The target was FliJ, a flagellar export protein from Xylanivirga thermophila.

Target sequence: MKKFKFTLQTLMDVKLAKKKQLLFELSIQLEYLEQQQNVLDGLNRKKQESVQNMYEFASDGATINLLRAYSDFNAMIEKDISVQYEKIEHTEGQIKAIREKLIDLFKEIDMLKDLKDRQYVEFCQQMDKREAAIIDELLTYKVGQGGRTYE

Starting minibinder sequence: SASKSRRKIIIKLAKMVIETLQEVLDKLEEVNDEEDSEEQKEIRKELKEIISNQLDLLKKILKKLEDGKDEKVRSYLKDYEKLRKRFQKLADQ

Modelled complex:
Amino acid sequence: MKKFKFTLQTLMDVKLAKKKQLLFELSIQLEYLEQQQNVLDGLNRKKQESVQNMYEFASDGATINLLRAYSDFNAMIEKDISVQYEKIEHTEGQIKAIREKLIDLFKEIDMLKDLKDRQYVEFCQQMDKREAAIIDELLTYKVGQGGRTYE
Amino acid sequence: SASKSRRKIIIKLAKMVIETLQEVLDKLEEVNDEEDSEEQKEIRKELKEIISNQLDLLKKILKKLEDGKDEKVRSYLKDYEKLRKRFQKLADQ
Repeated sequence: MKKFKFTLQTLMDVKLAKKKQLLFELSIQLEYLEQQQNVLDGLNRKKQESVQNMYEFASDGATINLLRAYSDFNAMIEKDISVQYEKIEHTEGQIKAIREKLIDLFKEIDMLKDLKDRQYVEFCQQMDKREAAIIDELLTYKVGQGGRTYE
Repeated sequence: SASKSRRKIIIKLAKMVIETLQEVLDKLEEVNDEEDSEEQKEIRKELKEIISNQLDLLKKILKKLEDGKDEKVRSYLKDYEKLRKRFQKLADQ
């Protein structure tokens, strides 16, 4: 008894596995982005507090050495913020690339699903034709043997 | 803490990938290759090897994610990504 076999089933299975792999990688990159945003928020709070403290201390007559220390610290925080933006941009680039690959892969999988559906319909039609041919052959064989049925 | 819910989703996805890759590996081992060219046989052999190595890496990644030990995961993910790119190249042939 013949069963339906999709000629590209292995290819479709491999592409479905690829989709799941990309979704896994996407979920990891989204967690990285969230963590990176939290770090940036912390750096921005540190800078805001430090600038406010320096302003208040300067108003009370701070020494030039202490004000210089605050200024150096704020410059270091600004550098850290700049580096953090670069990390965020890199992760966002990775996320965009993964999404683009997923869109293309969804299209490929949909085309394979459509092809599978068409092959299944064709298979069913061929089975119907084969059954009809078998019935015709049996009727011809029965007549050729000279059998005559009463009733 | 950033999200226990997101870690749960990442773990679930890793398990789904492991299961899916194991199924593909099993199907590739069942393929009748009587009509395959030597090139097709070699591609299928290399694809089986890549999937097996991916499964080994994903199982290590899953264990580290479940244990909450994220430092080693990035190294395994880098190796896994290299294998995935090779997998994609072979699958497109």

Every structure and every change in binding described here came from computation, and none was measured in the lab.

In round one, the complex carrying S3Y/R6K/L13H/K27E was predicted to be far less stable than that of the parent sequence, meaning the best design so far. No reliable pose emerged. In the parent's first helix, Ser3 had grazed the target's Glu34, Arg6 had formed a salt bridge with that glutamate, Leu13 had rested on the target's Phe24, and Lys27 had paired with its Asp13. Putting glutamate opposite Asp13 plausibly caused repulsion, but the four mutations could not be judged separately.

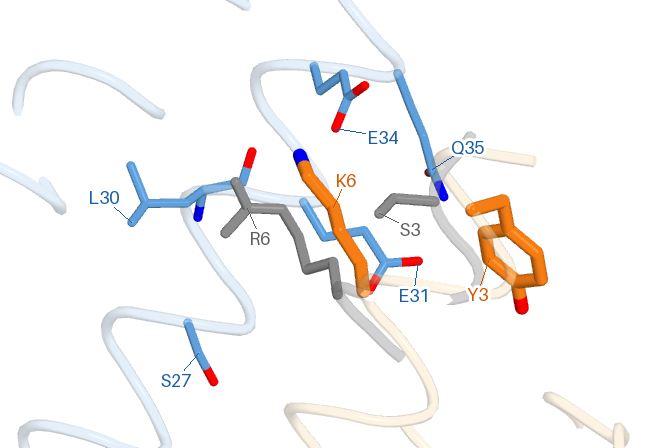
R6K and S3Y, laid onto the parent's pose near the target's Glu31 and Glu34, with old side chains gray, new ones orange and target residues blue. In every panel, a dashed line is a polar contact in that particular model; some don't hold up in repeat predictions, and the text doesn't count them.

For predicted binding, round two's R6Q/I10Q/T20W/L21M was very harmful, again leaving no trustworthy pose. The binder's Ile10 had lain against the target's Phe24, Ser27, Ile28 and Glu31, and its Thr20 had hydrogen-bonded to the target's Lys20, while its Leu21 made only glancing contact. Lost charge at position 6, a longer polar side chain at 10 or a bulky ring at 20 could each have contributed.

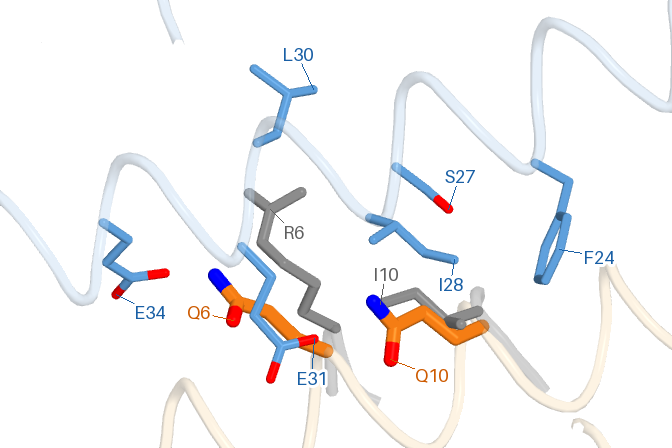
I10Q and R6Q, laid onto the parent's pose beside the target's Phe24, Ile28, Glu31 and Glu34.

Round three's change was A2S, and the modelled hold was neither tighter nor looser. Near the tip of the binder's first helix, alanine and serine alike only brushed the target's Glu34. The starting design remained the parent.

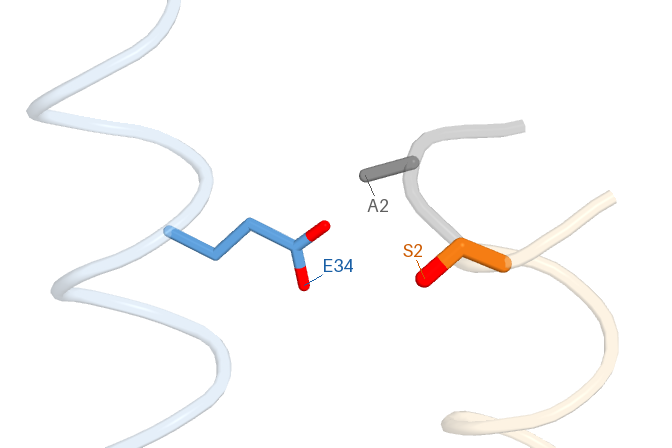
A2S beside the target's Glu34, with the old binder laid onto the new pose.

In round four, I10K underperformed the parent sequence in predicted binding, and the variant could not be placed with confidence. Lysine might have reached the target's Glu31, but it also brought a long, charged side chain to the greasy Phe24 and Ile28. Burying a charge there was probably costly.

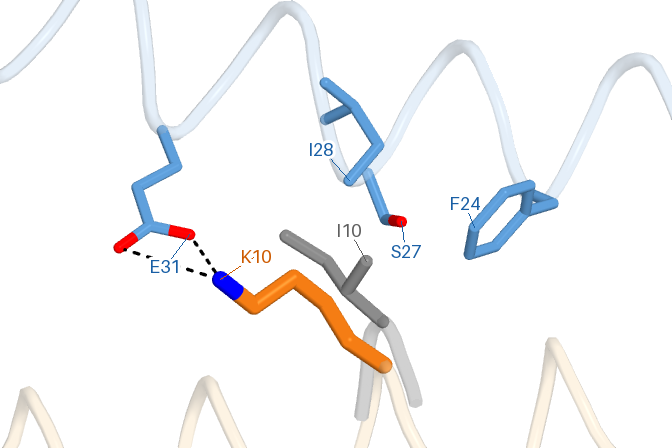
I10K among the target's Phe24, Ser27, Ile28 and Glu31.

In round five, I10T left the predicted hold tighter and became part of the parent sequence. Threonine kept isoleucine's packing against the target's Phe24, Ser27, Ile28 and Glu31 and added hydrogen bonds to Ser27 and Glu31. The binder's Arg7 also settled against Glu31. Threonine branches like isoleucine but carries a hydroxyl, which seemed to suit this half greasy, half polar patch.

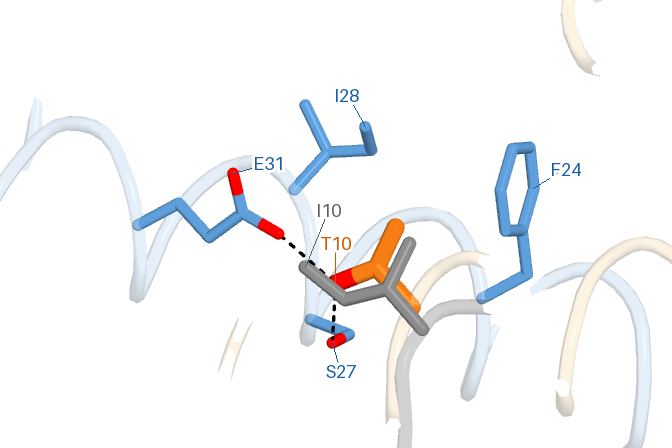
I10T with the target's Phe24, Ser27, Ile28 and Glu31.

Grafting T20E onto that new parent in round six loosened its predicted grip. Glutamate still lay against the target's Ala17 and Lys20, and it exchanged threonine's hydrogen bond to Lys20 for a salt bridge. That looked favorable, so the contacts did not explain the loss.

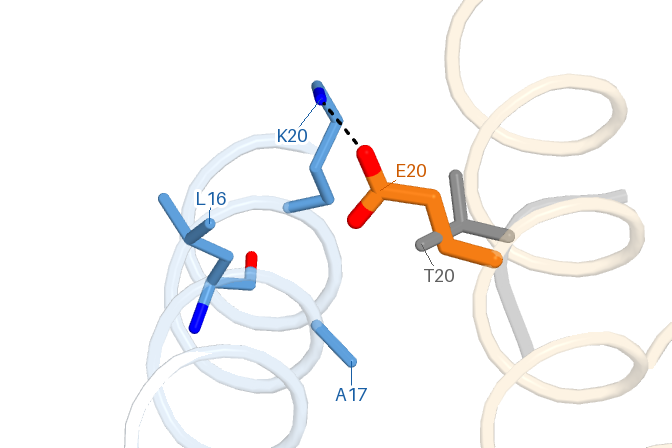
T20E next to the target's Leu16, Ala17 and Lys20.

Carrying L13I/A14S/D70R/A91V, the round seven complex appeared far less stable in the prediction and had no dependable pose. The binder's Leu13 had touched the target's Leu23 and Phe24, and its Ala14 had also met Phe24, whereas Asp70 and Ala91 in its third helix had been peripheral. Reshaping the surface against that ring was one possible cause, though no mutation was isolated.

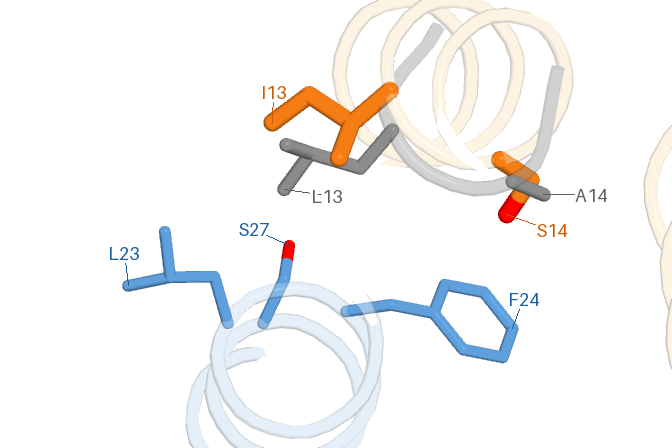
L13I and A14S, laid onto the parent's pose by the target's Leu23, Phe24 and Ser27.

Round eight's R6G/R7Y/K27H/D70N was severely detrimental to computed binding, with no convincing placement. The binder's Arg6, Arg7 and Lys27 had formed salt bridges with the target's Glu34, Glu31 and Asp13, respectively, while its Asp70 only skimmed Gln35. Removing those positive charges together probably hurt, and glycine may have weakened the first helix.

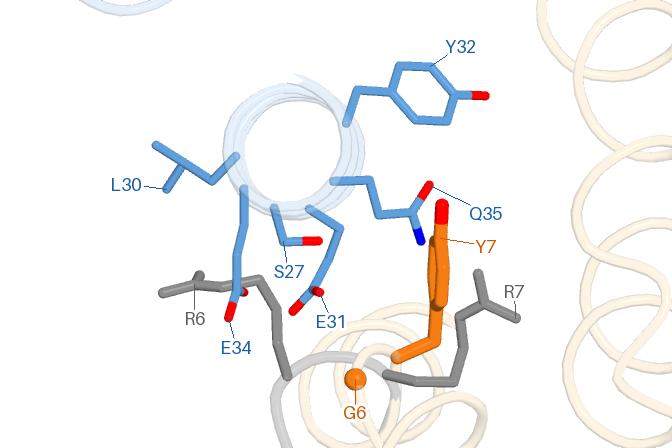
R6G and R7Y near the target's Leu30, Glu31 and Glu34.

Round nine brought A2K/Y80E, and the expected hold was looser. The binder's Lys2 merely grazed the target's Glu34, as alanine had. In the third helix, Tyr80 had hydrogen-bonded to the target's Gln21 and packed against Gln21 and Glu25, but glutamate scarcely reached Gln21. The binder's Val24 and Leu58 lost contacts too. Replacing a ring with an acid near the target's Glu25 seemed the likelier cause.

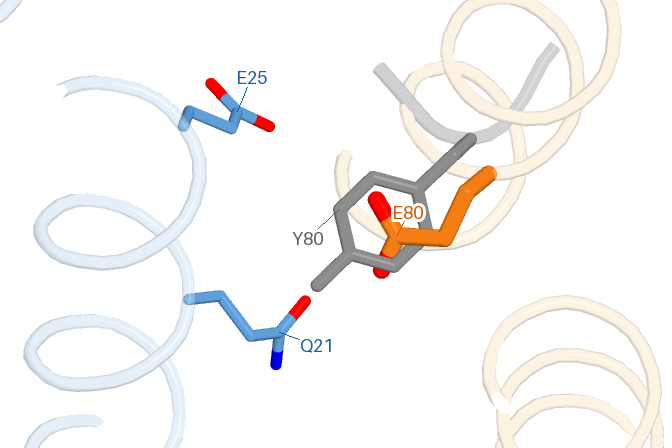
Y80E beside the target's Gln21 and Glu25.

In round ten, L58F fell short of the parent sequence in predicted binding. Leucine, in the binder's second helix, had packed against the target's Phe24, and phenylalanine reached Gln21 as well. However, the binder's Leu77 left the target's Ile28, its Tyr80 lost the hydrogen bond to Gln21, and its Arg84 lost a salt bridge to Glu25. The larger ring apparently nudged the third helix out of place.

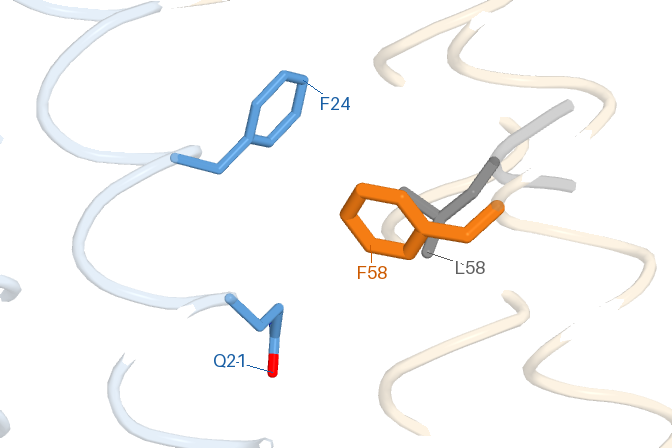
L58F with the target's Gln21 and Phe24.

In round eleven, R6M left the modelled hold about as it was and was not kept. Methionine preserved arginine's packing against the target's Leu30 and Glu31 but gave up the Glu34 salt bridge, and the binder's Arg7 and Thr10 lost some packing. That bridge therefore seemed dispensable, at least with a long side chain still in place.

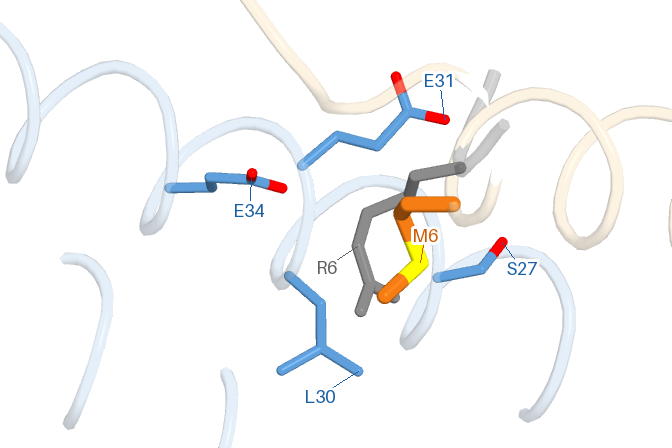
R6M beside the target's Leu30, Glu31 and Glu34.

Adding T10M/Y80F in round twelve weakened the predicted grip. Methionine lost threonine's hydrogen bonds and its contact with the target's Phe24, while phenylalanine kept tyrosine's packing but could not hydrogen-bond to the target's Gln21. At the target's Glu31, the binder's Arg6 replaced Arg7 as the salt-bridge partner, and its like-charged Asp70 drew close. Either missing hydroxyl could have mattered.

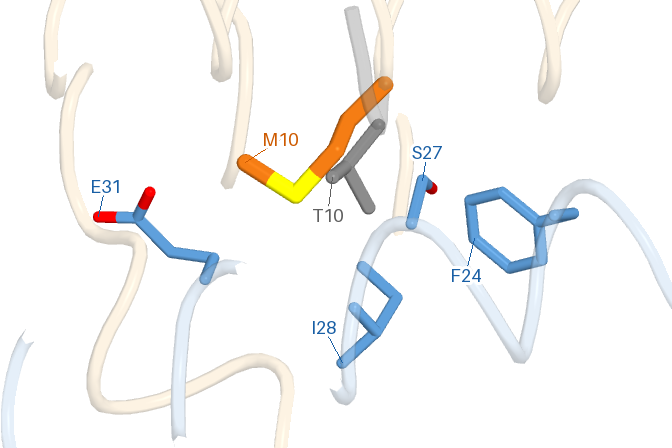
T10M among the target's Phe24, Ser27, Ile28 and Glu31.

With L77F/E81Q, in round thirteen, the modelled complex appeared more stable, and both mutations entered the parent sequence. The binder's Leu77 had touched the target's Phe24 and Ile28, whereas phenylalanine spread across Glu25, Ile28 and Gln29. The binder's Glu81 had made no lasting contact, but glutamine hydrogen-bonded to Glu25. Its Asp70 and Arg74 gained hydrogen bonds to the target's Gln35 and Gln29, although its Val24 left Asp13. Broader packing and less negative charge near Glu25 may both have helped.

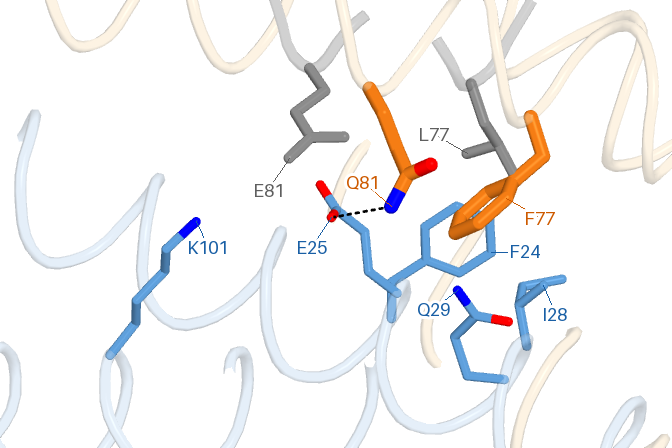
L77F and E81Q facing the target's Phe24, Glu25, Ile28 and Gln29.

For predicted binding, round fourteen's R74A/F77Q was deeply damaging, and no credible pose remained. The binder's Arg74 had lain against the target's Tyr32 and hydrogen-bonded to Gln29, beside the patch covered by Phe77. Losing both large side chains presumably stripped this end of the third helix of its footing.

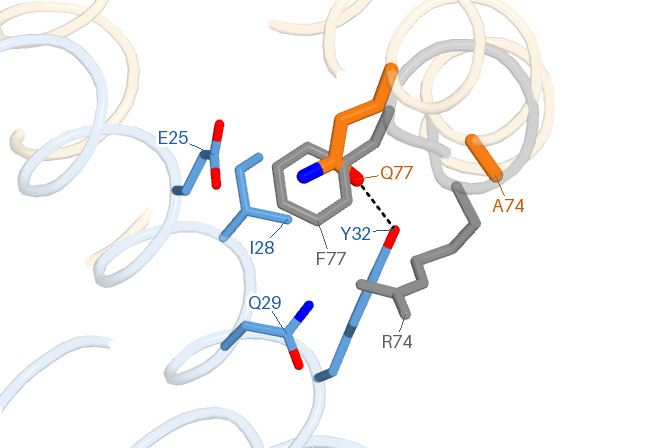
F77Q and R74A opposite the target's Glu25, Ile28, Gln29 and Tyr32.

Round fifteen's change was L13N/M16E/V17A/Q54N, and the computed hold was tighter, so all four were carried forward. The binder's Asn13 kept leucine's contacts with the target's Leu23 and Phe24, and its Ala17 kept valine's with Lys20 and Gln21. Glu16 formed a salt bridge to the target's Lys20, where methionine had made no steady contact. Asn54 gave up a hydrogen bond to the target's Gln21, and the binder's Thr10, Thr20 and Asp70 lost hydrogen bonds too. Meanwhile, its Val24 gained packing on the target's Asp13 and Val14, and its Ile61 on Phe24. Smaller side chains may have let the helices sit closer, but no single mutation could be credited.

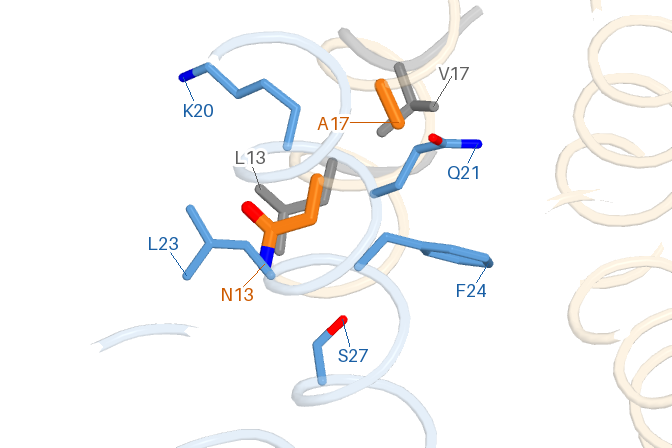
L13N and V17A against the target's Lys20, Gln21, Leu23 and Phe24.

In round sixteen, A2S matched the updated parent sequence in predicted binding and was set aside. As before, both side chains only skimmed the target's Glu34.

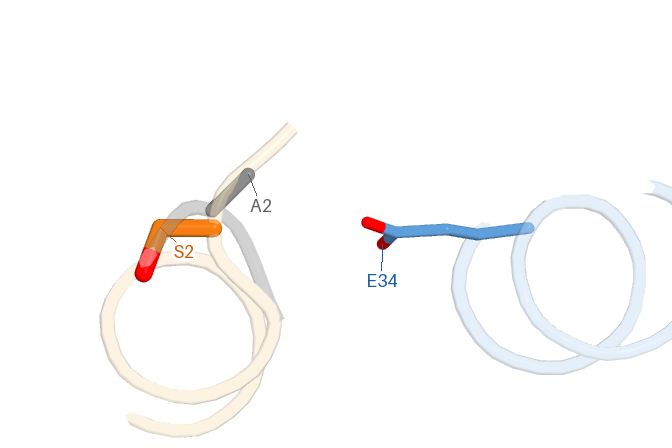
A2S near the target's Glu34.

In round seventeen, A14T/E16G/K27P/R84M left the predicted hold far looser, and the pose shifted. The binder lost its salt bridges from positions 16, 27 and 84 to the target's Lys20, Asp13 and Glu25, although Met84 still touched Gln21. Its residues 10, 13 and 14 all came off the target's Phe24, which its Ala17 met instead. Glycine and proline both disfavor helices and may have compounded the loss of charge pairing.

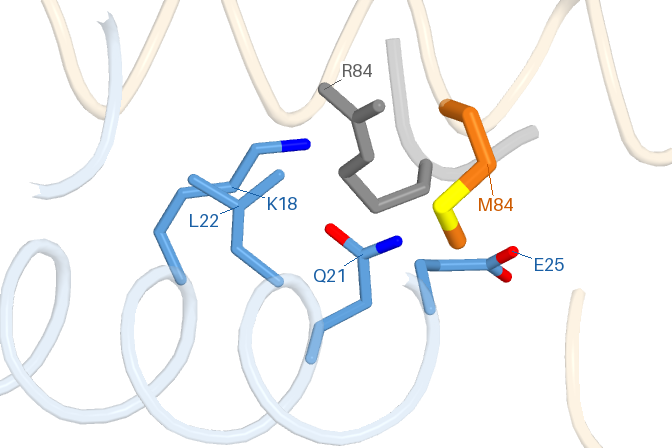
R84M by the target's Lys18, Gln21, Leu22 and Glu25.

Grafting A2S/R6M onto the parent sequence in round eighteen left its predicted grip essentially unchanged. The binder's Ser2 now hydrogen-bonded to the target's Glu34, while Met6 packed against Leu30, Glu31 and Glu34 without arginine's salt bridge. The binder's Tyr80 lost its packing on the target's Gln21. This end of the interface again seemed tolerant, and neither mutation was kept.

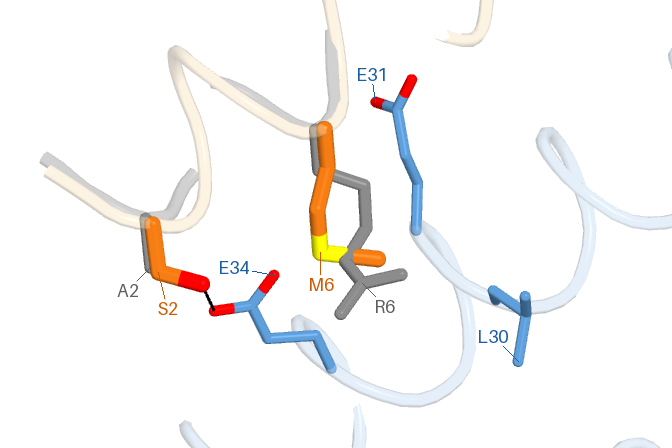
R6M and A2S with the target's Leu30, Glu31 and Glu34.

The best design overall came from round fifteen and carried I10T/L13N/M16E/V17A/Q54N/L77F/E81Q. It was predicted to bind far better than the starting design, with a confidently modelled interface.

Final sequence: SASKSRRKITIKNAKEAIETLQEVLDKLEEVNDEEDSEEQKEIRKELKEIISNNLDLLKKILKKLEDGKDEKVRSYFKDYQKLRKRFQKLADQ

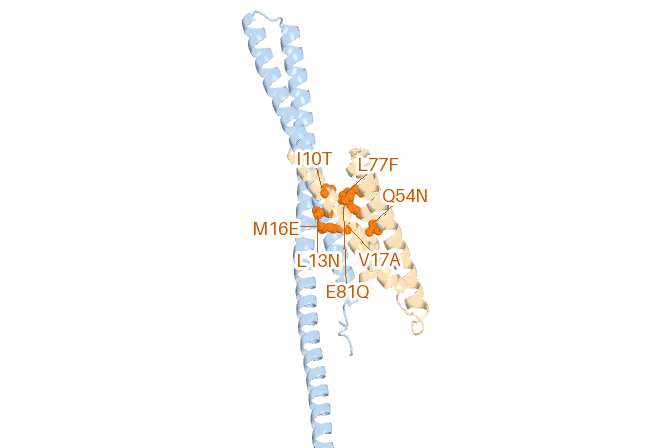
The whole final complex, with the target pale blue, the binder pale orange and side chains that differ from the start as orange spheres.

What the predictions favored was a close fit around the target's Phe24 and Ile28, with polar partners alongside. On the binder's first helix, that meant a compact, hydroxyl-bearing threonine at 10, which also bonded to the target's Glu31, and modest side chains at 13, 14 and 17. On the second, it meant aliphatic residues at 58, 61 and 65. On the third, the best design had phenylalanine at 77, tyrosine at 80 bonding to the target's Gln21 and Glu25, and arginine at 74 against its Tyr32.

Around that center, the favored design set Arg7, Glu16, Lys27 and Arg84 opposite the target's Glu31, Lys20, Asp13 and Glu25, though none of those pairs was tested alone. Binder positions 2 and 6 tolerated serine and methionine. The predictions argued against lysine at 10, glutamate at 20 and phenylalanine at 58. Less directly, they discouraged losing the ring at 77 or 80, removing several salt bridges at once, and putting glycine or proline into the first helix.